Substitutions in a minibinder directed at an ArsR family regulator

The target was a DNA-binding transcriptional regulator of the ArsR family. Its binding site was largely helical and combined aromatic and aliphatic side chains with both acidic and basic residues.

Target sequence: MSTDDEDDRLFKALAHRSRRRILDALKAGPRTTGMLCDLVPELDRCTVMQHLKVLEDAGVVVVERRGRERWNHLDALPIHAIHERWIGPYAAYAASMLSRLKRTSEQEAKAPRTLEQTDAAQSEGDRPNGLASRRR

Starting minibinder, 65 residues: MSRREEVAEEMIKYAKEKYGMDDDSAKIFRKAMKEMSDEFFEEYAKMPPDPKALFAILILIIYGQ

Predicted complex (target, then binder):
């Protein structure tokens, strides 16, 4: 299987809001399918299981079977590989630019705040501070 | 009708066809394209078409989560 095929499955897995919510729930630690149903109550169990299969096929969910329980683990390695290939160079560049412009006390980096960002917090600002870098 | 909006719609069409992107994800992608830094967008715009599709999905990961 080629890297393009692996990337395509990962991108497919991430292109749906419900699957991203399941991944968010897994950021805090492994969870059984029942726990995931409780954490994303707007999805019925059948739908959660269908999404988990897509996520498992993409390699971002790894199943650990402990007796009769199915424990779902987030495996960020495929996401990290994509991040390094396509985003990481830009994040480092943005951080370097911010350091030179000296908004360091206000932000640690200009890089996109990726995996753990909260949407509610971000919608607040349109992040007016990023403008210093855009003046180029 | 900015260049970012034009790129976003092109990539959404591609992602819907290739990755089954849903409408909620498309909305998040539009927002991410609007909010990304100019430096990030410039590097994105230089990429060949296939990397643009991949980059668009990664932007969903970065800004939509």
């Amino acid at each position: 299987m080629s890297t393009d095929d692996e990337d395509d499955r990962l991108f497919k897995a991430l292109a749906h809001r419900s699957r991203r919510r399941i991944l968010d729930a897994l950021k805090a630690g492994p969870r059984t399918t029942g726990m995931l149903c409780d954490l994303v109550p707007e999805l019925d169990r059948c739908t959660v299981m269908q999404h988990l299969k897509v996520l498992e096929d993409a390699g971002v969910v790894v199943v650990e079977r402990r007796g009769r329980e199915r424990w779902n683990h987030l495996d960020a390695l495929p996401i990290h590989a994509i991040h390094e290939r396509w985003i990481g160079p830009y994040a480092a560049y943005a951080a370097s630019m911010l350091s030179r412009l000296k908004r360091t006390s206000e932000q640690e980096a200009k890089a996109p705040r990726t995996l753990e960002q909260t949407d509610a917090a971000q919608s607040e600002g349109d992040r007016p501070n990023g403008l210093a870098s855009r003046r180029r | 009708m900015s260049r970012r909006e034009e790129v976003a719609e092109e990539m959404i069409k591609y992602a819907k066809e290739k990755y089954g992107m849903d409408d909620d994800s498309a909305k998040i992608f539009r927002k991410a394209m609007k909010e990304m830094s100019d430096e990030f967008f410039e590097e994105y715009a230089k990429m060949p078409p296939d990397p643009k599709a991949l980059f668009a999905i990664l932007i969903l990961i970065i800004y939509g989560q």

The target's site included nonpolar F11, L14, A15, W86, I87 and M97, the rings of H16, Y90 and Y93, acidic D4, D7 and D8, and basic R17 and R20. All structures and effects on binding described here were computed, not measured. Each candidate was made from, and compared with, the best binder up to that point, called the reference. Substitutions were carried forward only where stated.

1. S37W lowered predicted affinity relative to the starting design. Binder S37 lay in a loop with no consistent target contact, and the tryptophan variant could not be placed reliably on the target. No lost contact of the serine explained the result.

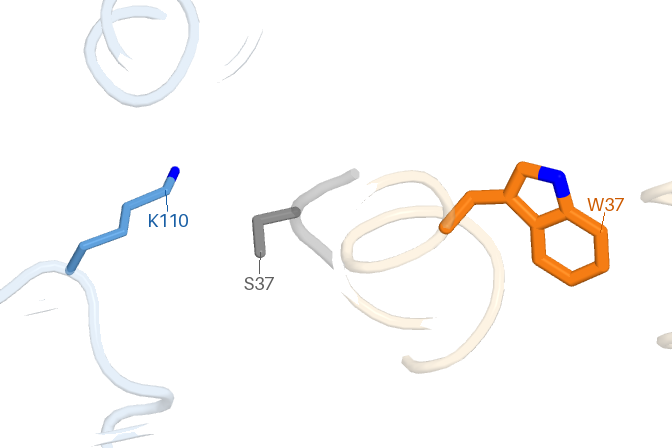
S37W near target K110, with the variant overlaid on the earlier pose, the old side chain in gray, the new one in orange and the target in blue. Each close-up shows one of several predicted models, with close polar atoms joined by dashes; the text counts only contacts that most of the models share.

2. Q65M weakened the modelled interaction. The binder's terminal glutamine had only grazed target D24, and with methionine the binding geometry became uncertain. A polar residue may suit this charged neighborhood better, although so faint a contact offered little evidence.

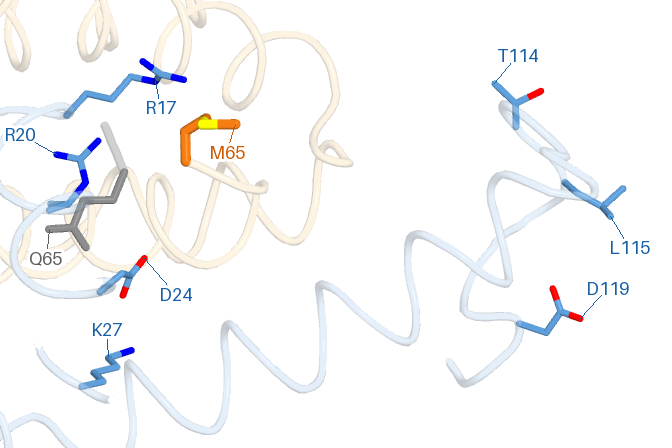
Q65M with nearby target residues, including R17, R20, D24 and K27.

3. D24Y and E35H, both in binder helix 2, were together predicted to be harmful. Binder D24 had rested against target R17, whereas E35 had no lasting partner on the target, and the candidate lacked a well-defined binding mode. Removing a negative charge beside an arginine was a plausible cause, but the two effects were not separated.

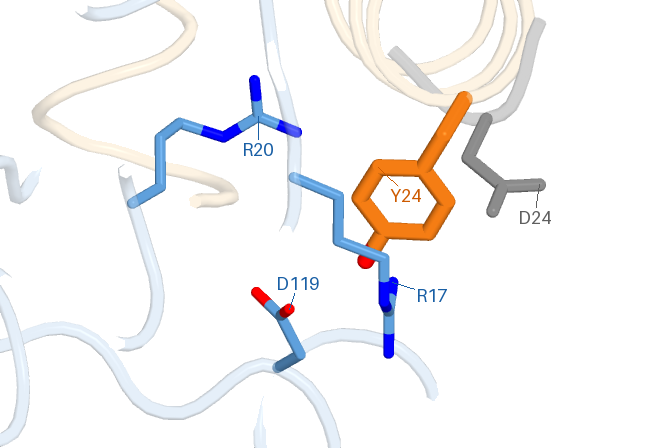
D24Y overlaid on the earlier pose, with target R17, R20 and D119.

4. With Y19E, predicted affinity was much lower. The tyrosine in binder helix 1 had lain against target D8, F11 and K12, and no dependable complex emerged without it. Glutamate probably both removed an aromatic surface from F11 and brought a like charge close to D8.

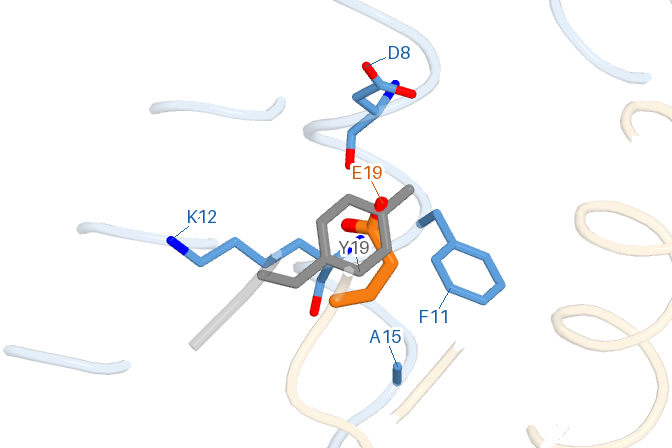
Y19E beside target D8, F11, K12 and A15.

5. Combining D22N with I62Y greatly weakened the modelled interaction. Binder loop residue D22 had touched target H16, while I62 in helix 4 made no regular target contact. The candidate's position was unresolved, and either the lost charge or the added ring could have been responsible.

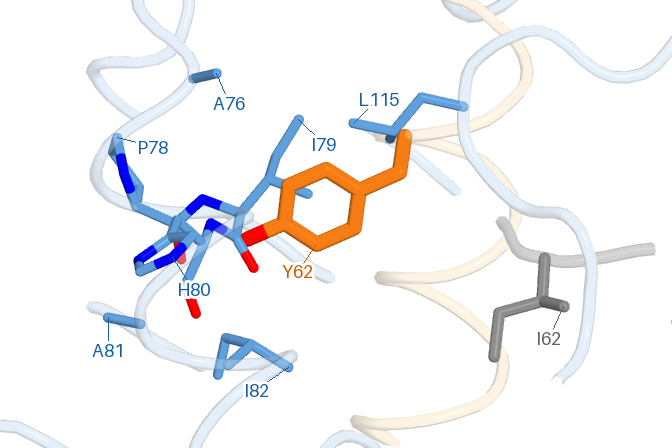
I62Y superimposed on the earlier pose, with target residues including P78, I79, H80 and I82.

6. L54A was expected to enhance affinity, and this candidate became the reference. Alanine in binder helix 4 met target F11 and W86, as leucine had, but the binder shifted and its I57 gained contact with target A15. The shorter side chain may have let the helix settle more snugly against the two aromatic rings.

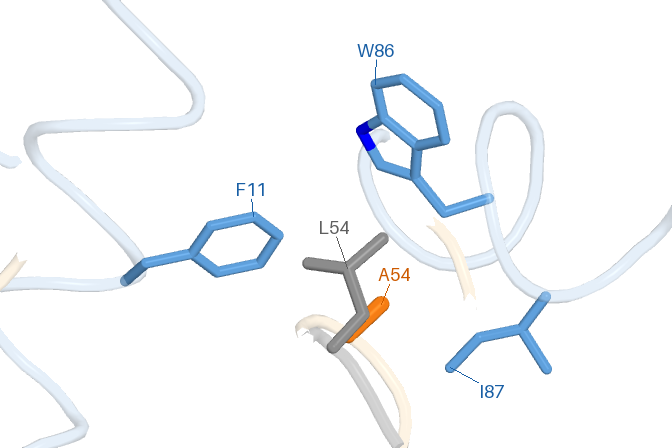
L54A with target F11, W86 and I87, the old binder overlaid on the new pose.

7. M21Y was predicted to be very harmful. The methionine, in a binder loop, had only brushed target A15. Tyrosine made fuller contact there, but the binder moved and its S25 lost a hydrogen bond to the backbone of target R17. The bulky ring apparently gained packing at the expense of a more valuable polar contact.

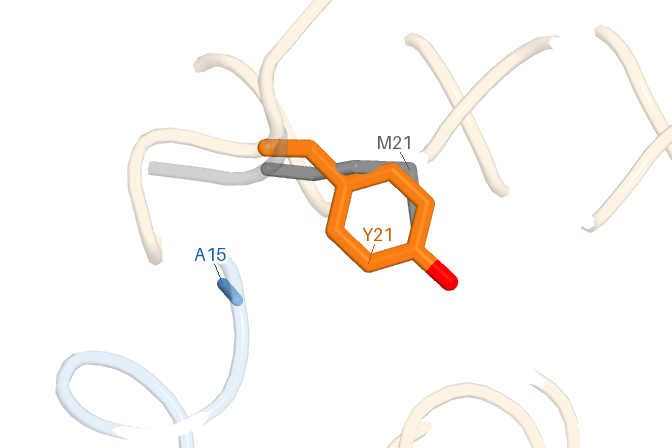
M21Y next to target A15.

8. D50S left predicted affinity about the same and was not retained. Both aspartate and serine at this helix 4 position lay against target W86, so that contact did not appear to need the carboxylate. Binder Y19 picked up a contact with target K12, without evident benefit.

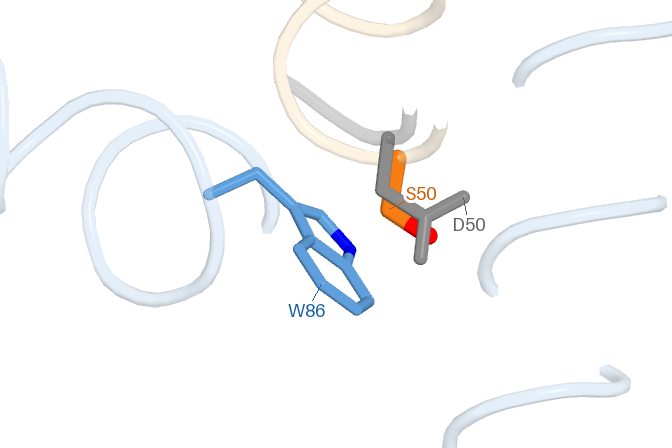
D50S next to target W86.

9. The modelled interaction became much weaker with M47R. The binder's loop methionine had no persistent target contact, while arginine formed a hydrogen bond to target Y90 in a different binding arrangement. A charge near this aromatic surface may have disfavored the earlier arrangement, at a cost the new bond did not repay.

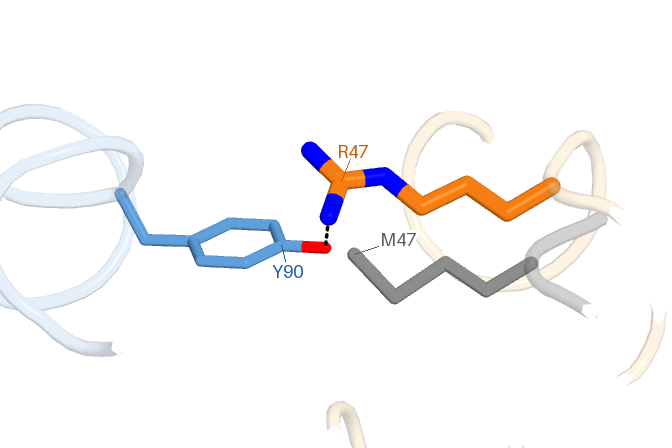
M47R and target Y90, with the old binder superimposed on the new pose.

10. F40L was predicted to be harmless but brought no clear gain, leaving the reference unchanged. Leucine in binder helix 3 preserved the packing against target M97, although binder F55 lost contact with target Y90. A nonpolar side chain without a ring seemed adequate here.

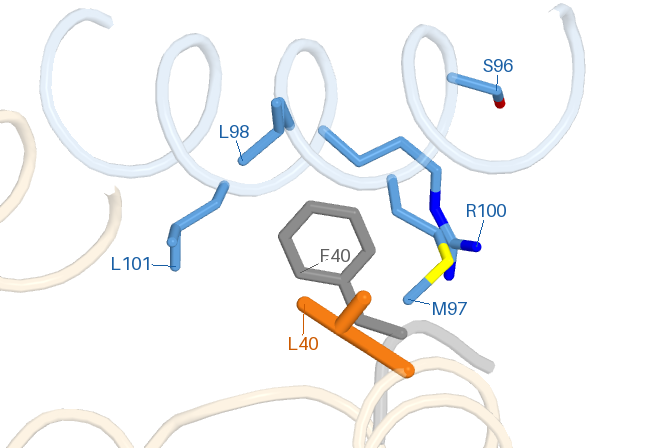
F40L with target S96, M97, L98, R100 and L101.

11. S25Q sharply lowered predicted affinity. The serine in binder helix 2 had formed hydrogen bonds to target R20 and to the backbone of target A15 and R17. With glutamine, the binder had no reliable placement. Although glutamine can also form hydrogen bonds, it was probably too long for a position so close to the target's main chain.

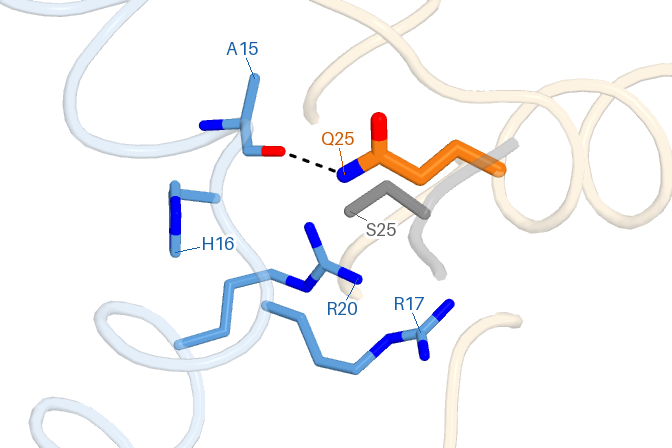
S25Q among target A15, H16, R17 and R20.

12. E39M together with A54T was expected to reduce affinity. In binder helix 3, methionine reached target L101, where glutamate had made no stable contact. Threonine, however, lost alanine's contacts with target F11 and W86, and the binder sat differently. This fitted a preference for a very small residue at position 54, without isolating it as the cause.

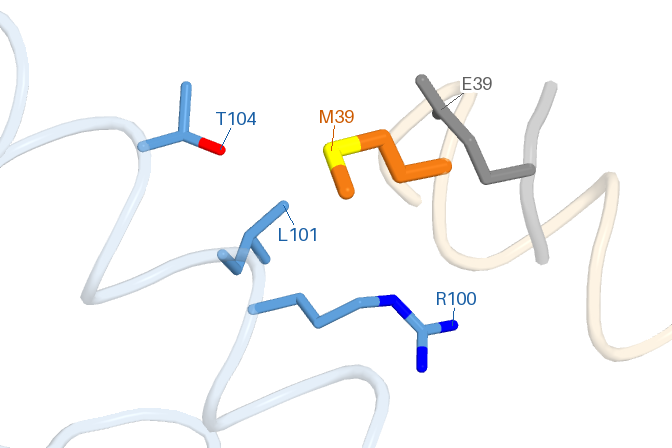
E39M with target R100, L101 and T104.

13. Predicted affinity fell steeply with L60K. The leucine in binder helix 4 had packed against target R20, and the lysine variant gave no trustworthy complex. Leucine can cover the hydrocarbon part of an arginine, whereas lysine likely introduced repulsion between positive charges.

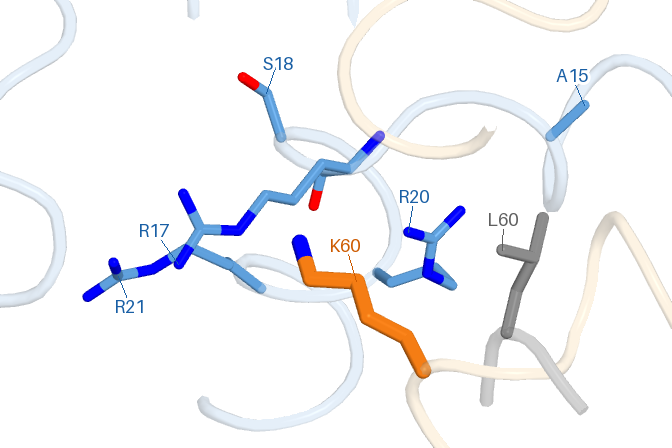
L60K overlaid on the earlier pose, with target residues including R17, R20 and R21.

14. L58I made little difference to the modelled interaction and was not kept. Isoleucine in binder helix 4 contacted target I87 as leucine had, and binder Y19 gained packing against target K12. This nonpolar spot seemed to tolerate a change in branching.

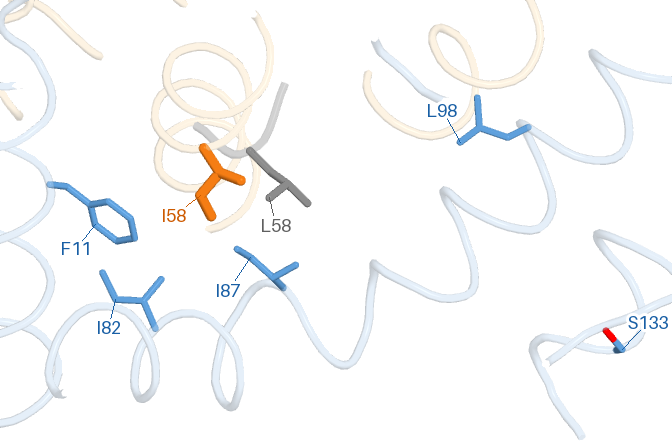
L58I with target residues including F11, I82, I87 and L98.

15. S25F was expected to reduce affinity severely. Phenylalanine had no hydroxyl to replace the serine's hydrogen bonds with target A15, R17 and R20, and the binder's orientation became uncertain. Taken with S25Q, this suggested that the position tolerated extra bulk poorly, whether polar or nonpolar.

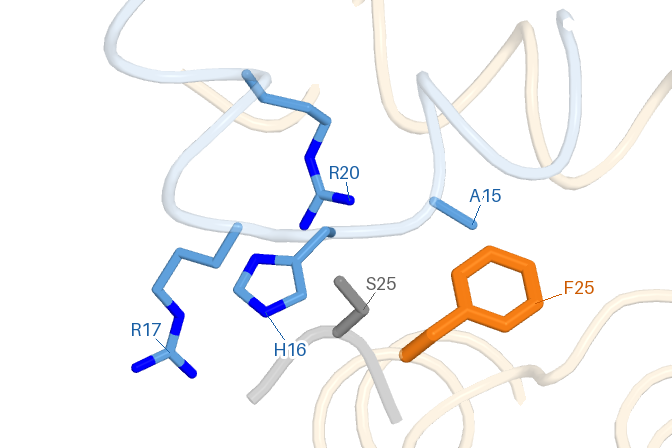
S25F among target A15, H16, R17 and R20.

16. D50K strengthened the modelled interaction and joined L54A in the reference. Lysine kept the contact with target W86 and added salt bridges to target D4 and D8. Binder Y19 also gained a hydrogen bond to target D8, and binder A53 came against target F11. Since serine had changed little, the benefit probably came from extending a positive charge toward the acidic patch, beyond simply removing a negative one.

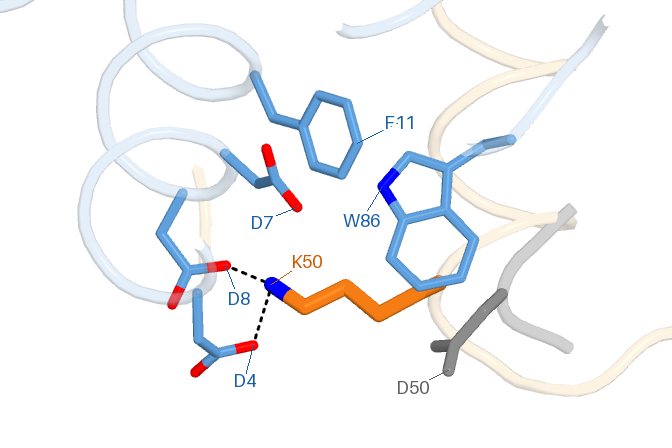
D50K with target D4, D7, D8, F11 and W86.

17. The pair D22L and F40M gave much lower predicted affinity. In the reference, binder D22 touched target H16 and formed a hydrogen bond to the backbone of target R17, while binder F40 lay against target Y93 and M97. The candidate had no clearly defined bound position. Leucine's side chain could not supply that hydrogen bond, making D22L a likely contributor, but F40M could not be excluded.

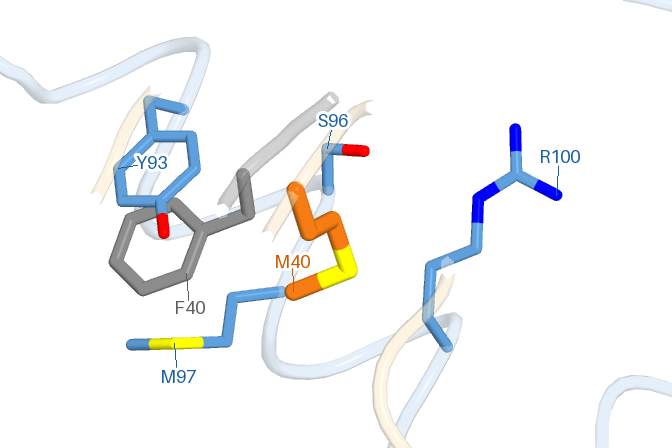
F40M with target Y93, S96, M97 and R100.

18. A53M and L58M, both in binder helix 4, were jointly predicted to be helpful and entered the reference. M53 kept alanine's contact with target F11, while M58 lay against target I87 instead of M97 and L98, the leucine's partners in the preceding reference. Binder K50 added a hydrogen bond to the backbone of target D4 and packing against target D7. The flexible methionines may have fitted the nonpolar surface more closely, but neither could be credited alone.

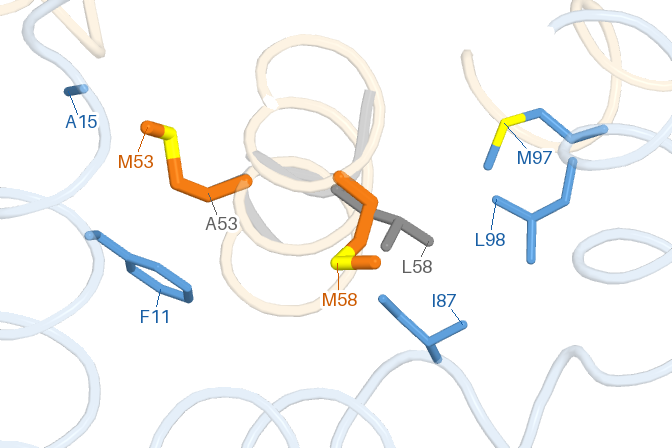
L58M and A53M with target F11, A15, I87, M97 and L98.

19. D22Y made the modelled interaction far weaker. Tyrosine still touched target H16 but lacked aspartate's hydrogen bond to the backbone of target R17. Binder S25 also lost its bond to that backbone, and binder I57 lost contact with target A15, although binder I59 gained one with target M97. As in the candidates carrying D22N and D22L, the result was consistent with a need for a short acidic side chain in this loop.

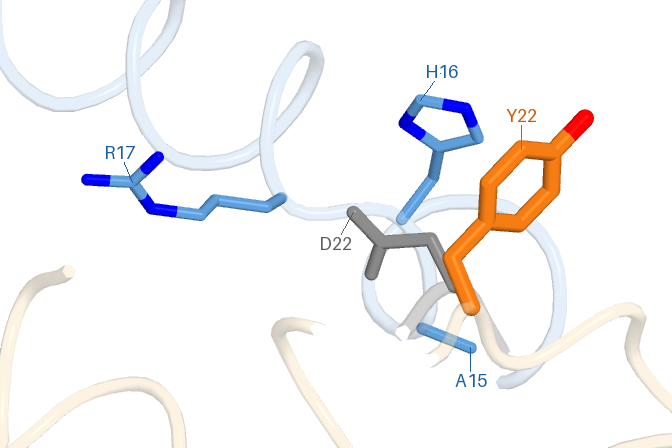
D22Y beside target A15, H16 and R17.

The best design overall was candidate 18, carrying D50K, A53M, L54A and L58M. Its predicted affinity was much higher than that of the starting design, and its interface was modelled with confidence.

Final sequence: MSRREEVAEEMIKYAKEKYGMDDDSAKIFRKAMKEMSDEFFEEYAKMPPKPKMAFAIMILIIYGQ

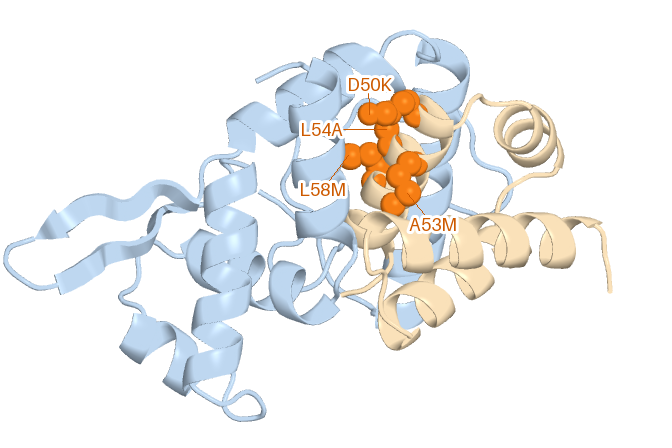
The whole final complex, with the target in pale blue, the binder in pale orange and side chains that differ from the start as orange spheres.

The predictions favored a binder whose helix 4 presented a closely fitting nonpolar face. Binder P51, M53, A54, F55, I57 and M58 together covered target F11, L14, A15, W86, I87 and Y90. Small alanine was preferred at position 54, and the methionines at 53 and 58 were favored as a pair. Position 50 did best with a long, positively charged side chain, which in the final design formed salt bridges with target D4, D7 and D8. Binder Y19 supplied a ring and a hydrogen bond beside target F11 and D8, while position 40 accepted phenylalanine or leucine against target M97.

Along target A15 to R20, the predictions favored short polar side chains: binder D22 and S25 for hydrogen bonds to the backbone and, less certainly, binder D24 for a salt bridge to target R17. Nonpolar L60 completed this region against target R20. The changes to avoid, by the same predictions, were added bulk at binder positions 21, 22 and 25, negative charge at 19, and positive charge at 47 or 60. A new contact was not expected to enhance affinity when it came at the cost of the backbone hydrogen bonds or of the fit against target F11 and W86.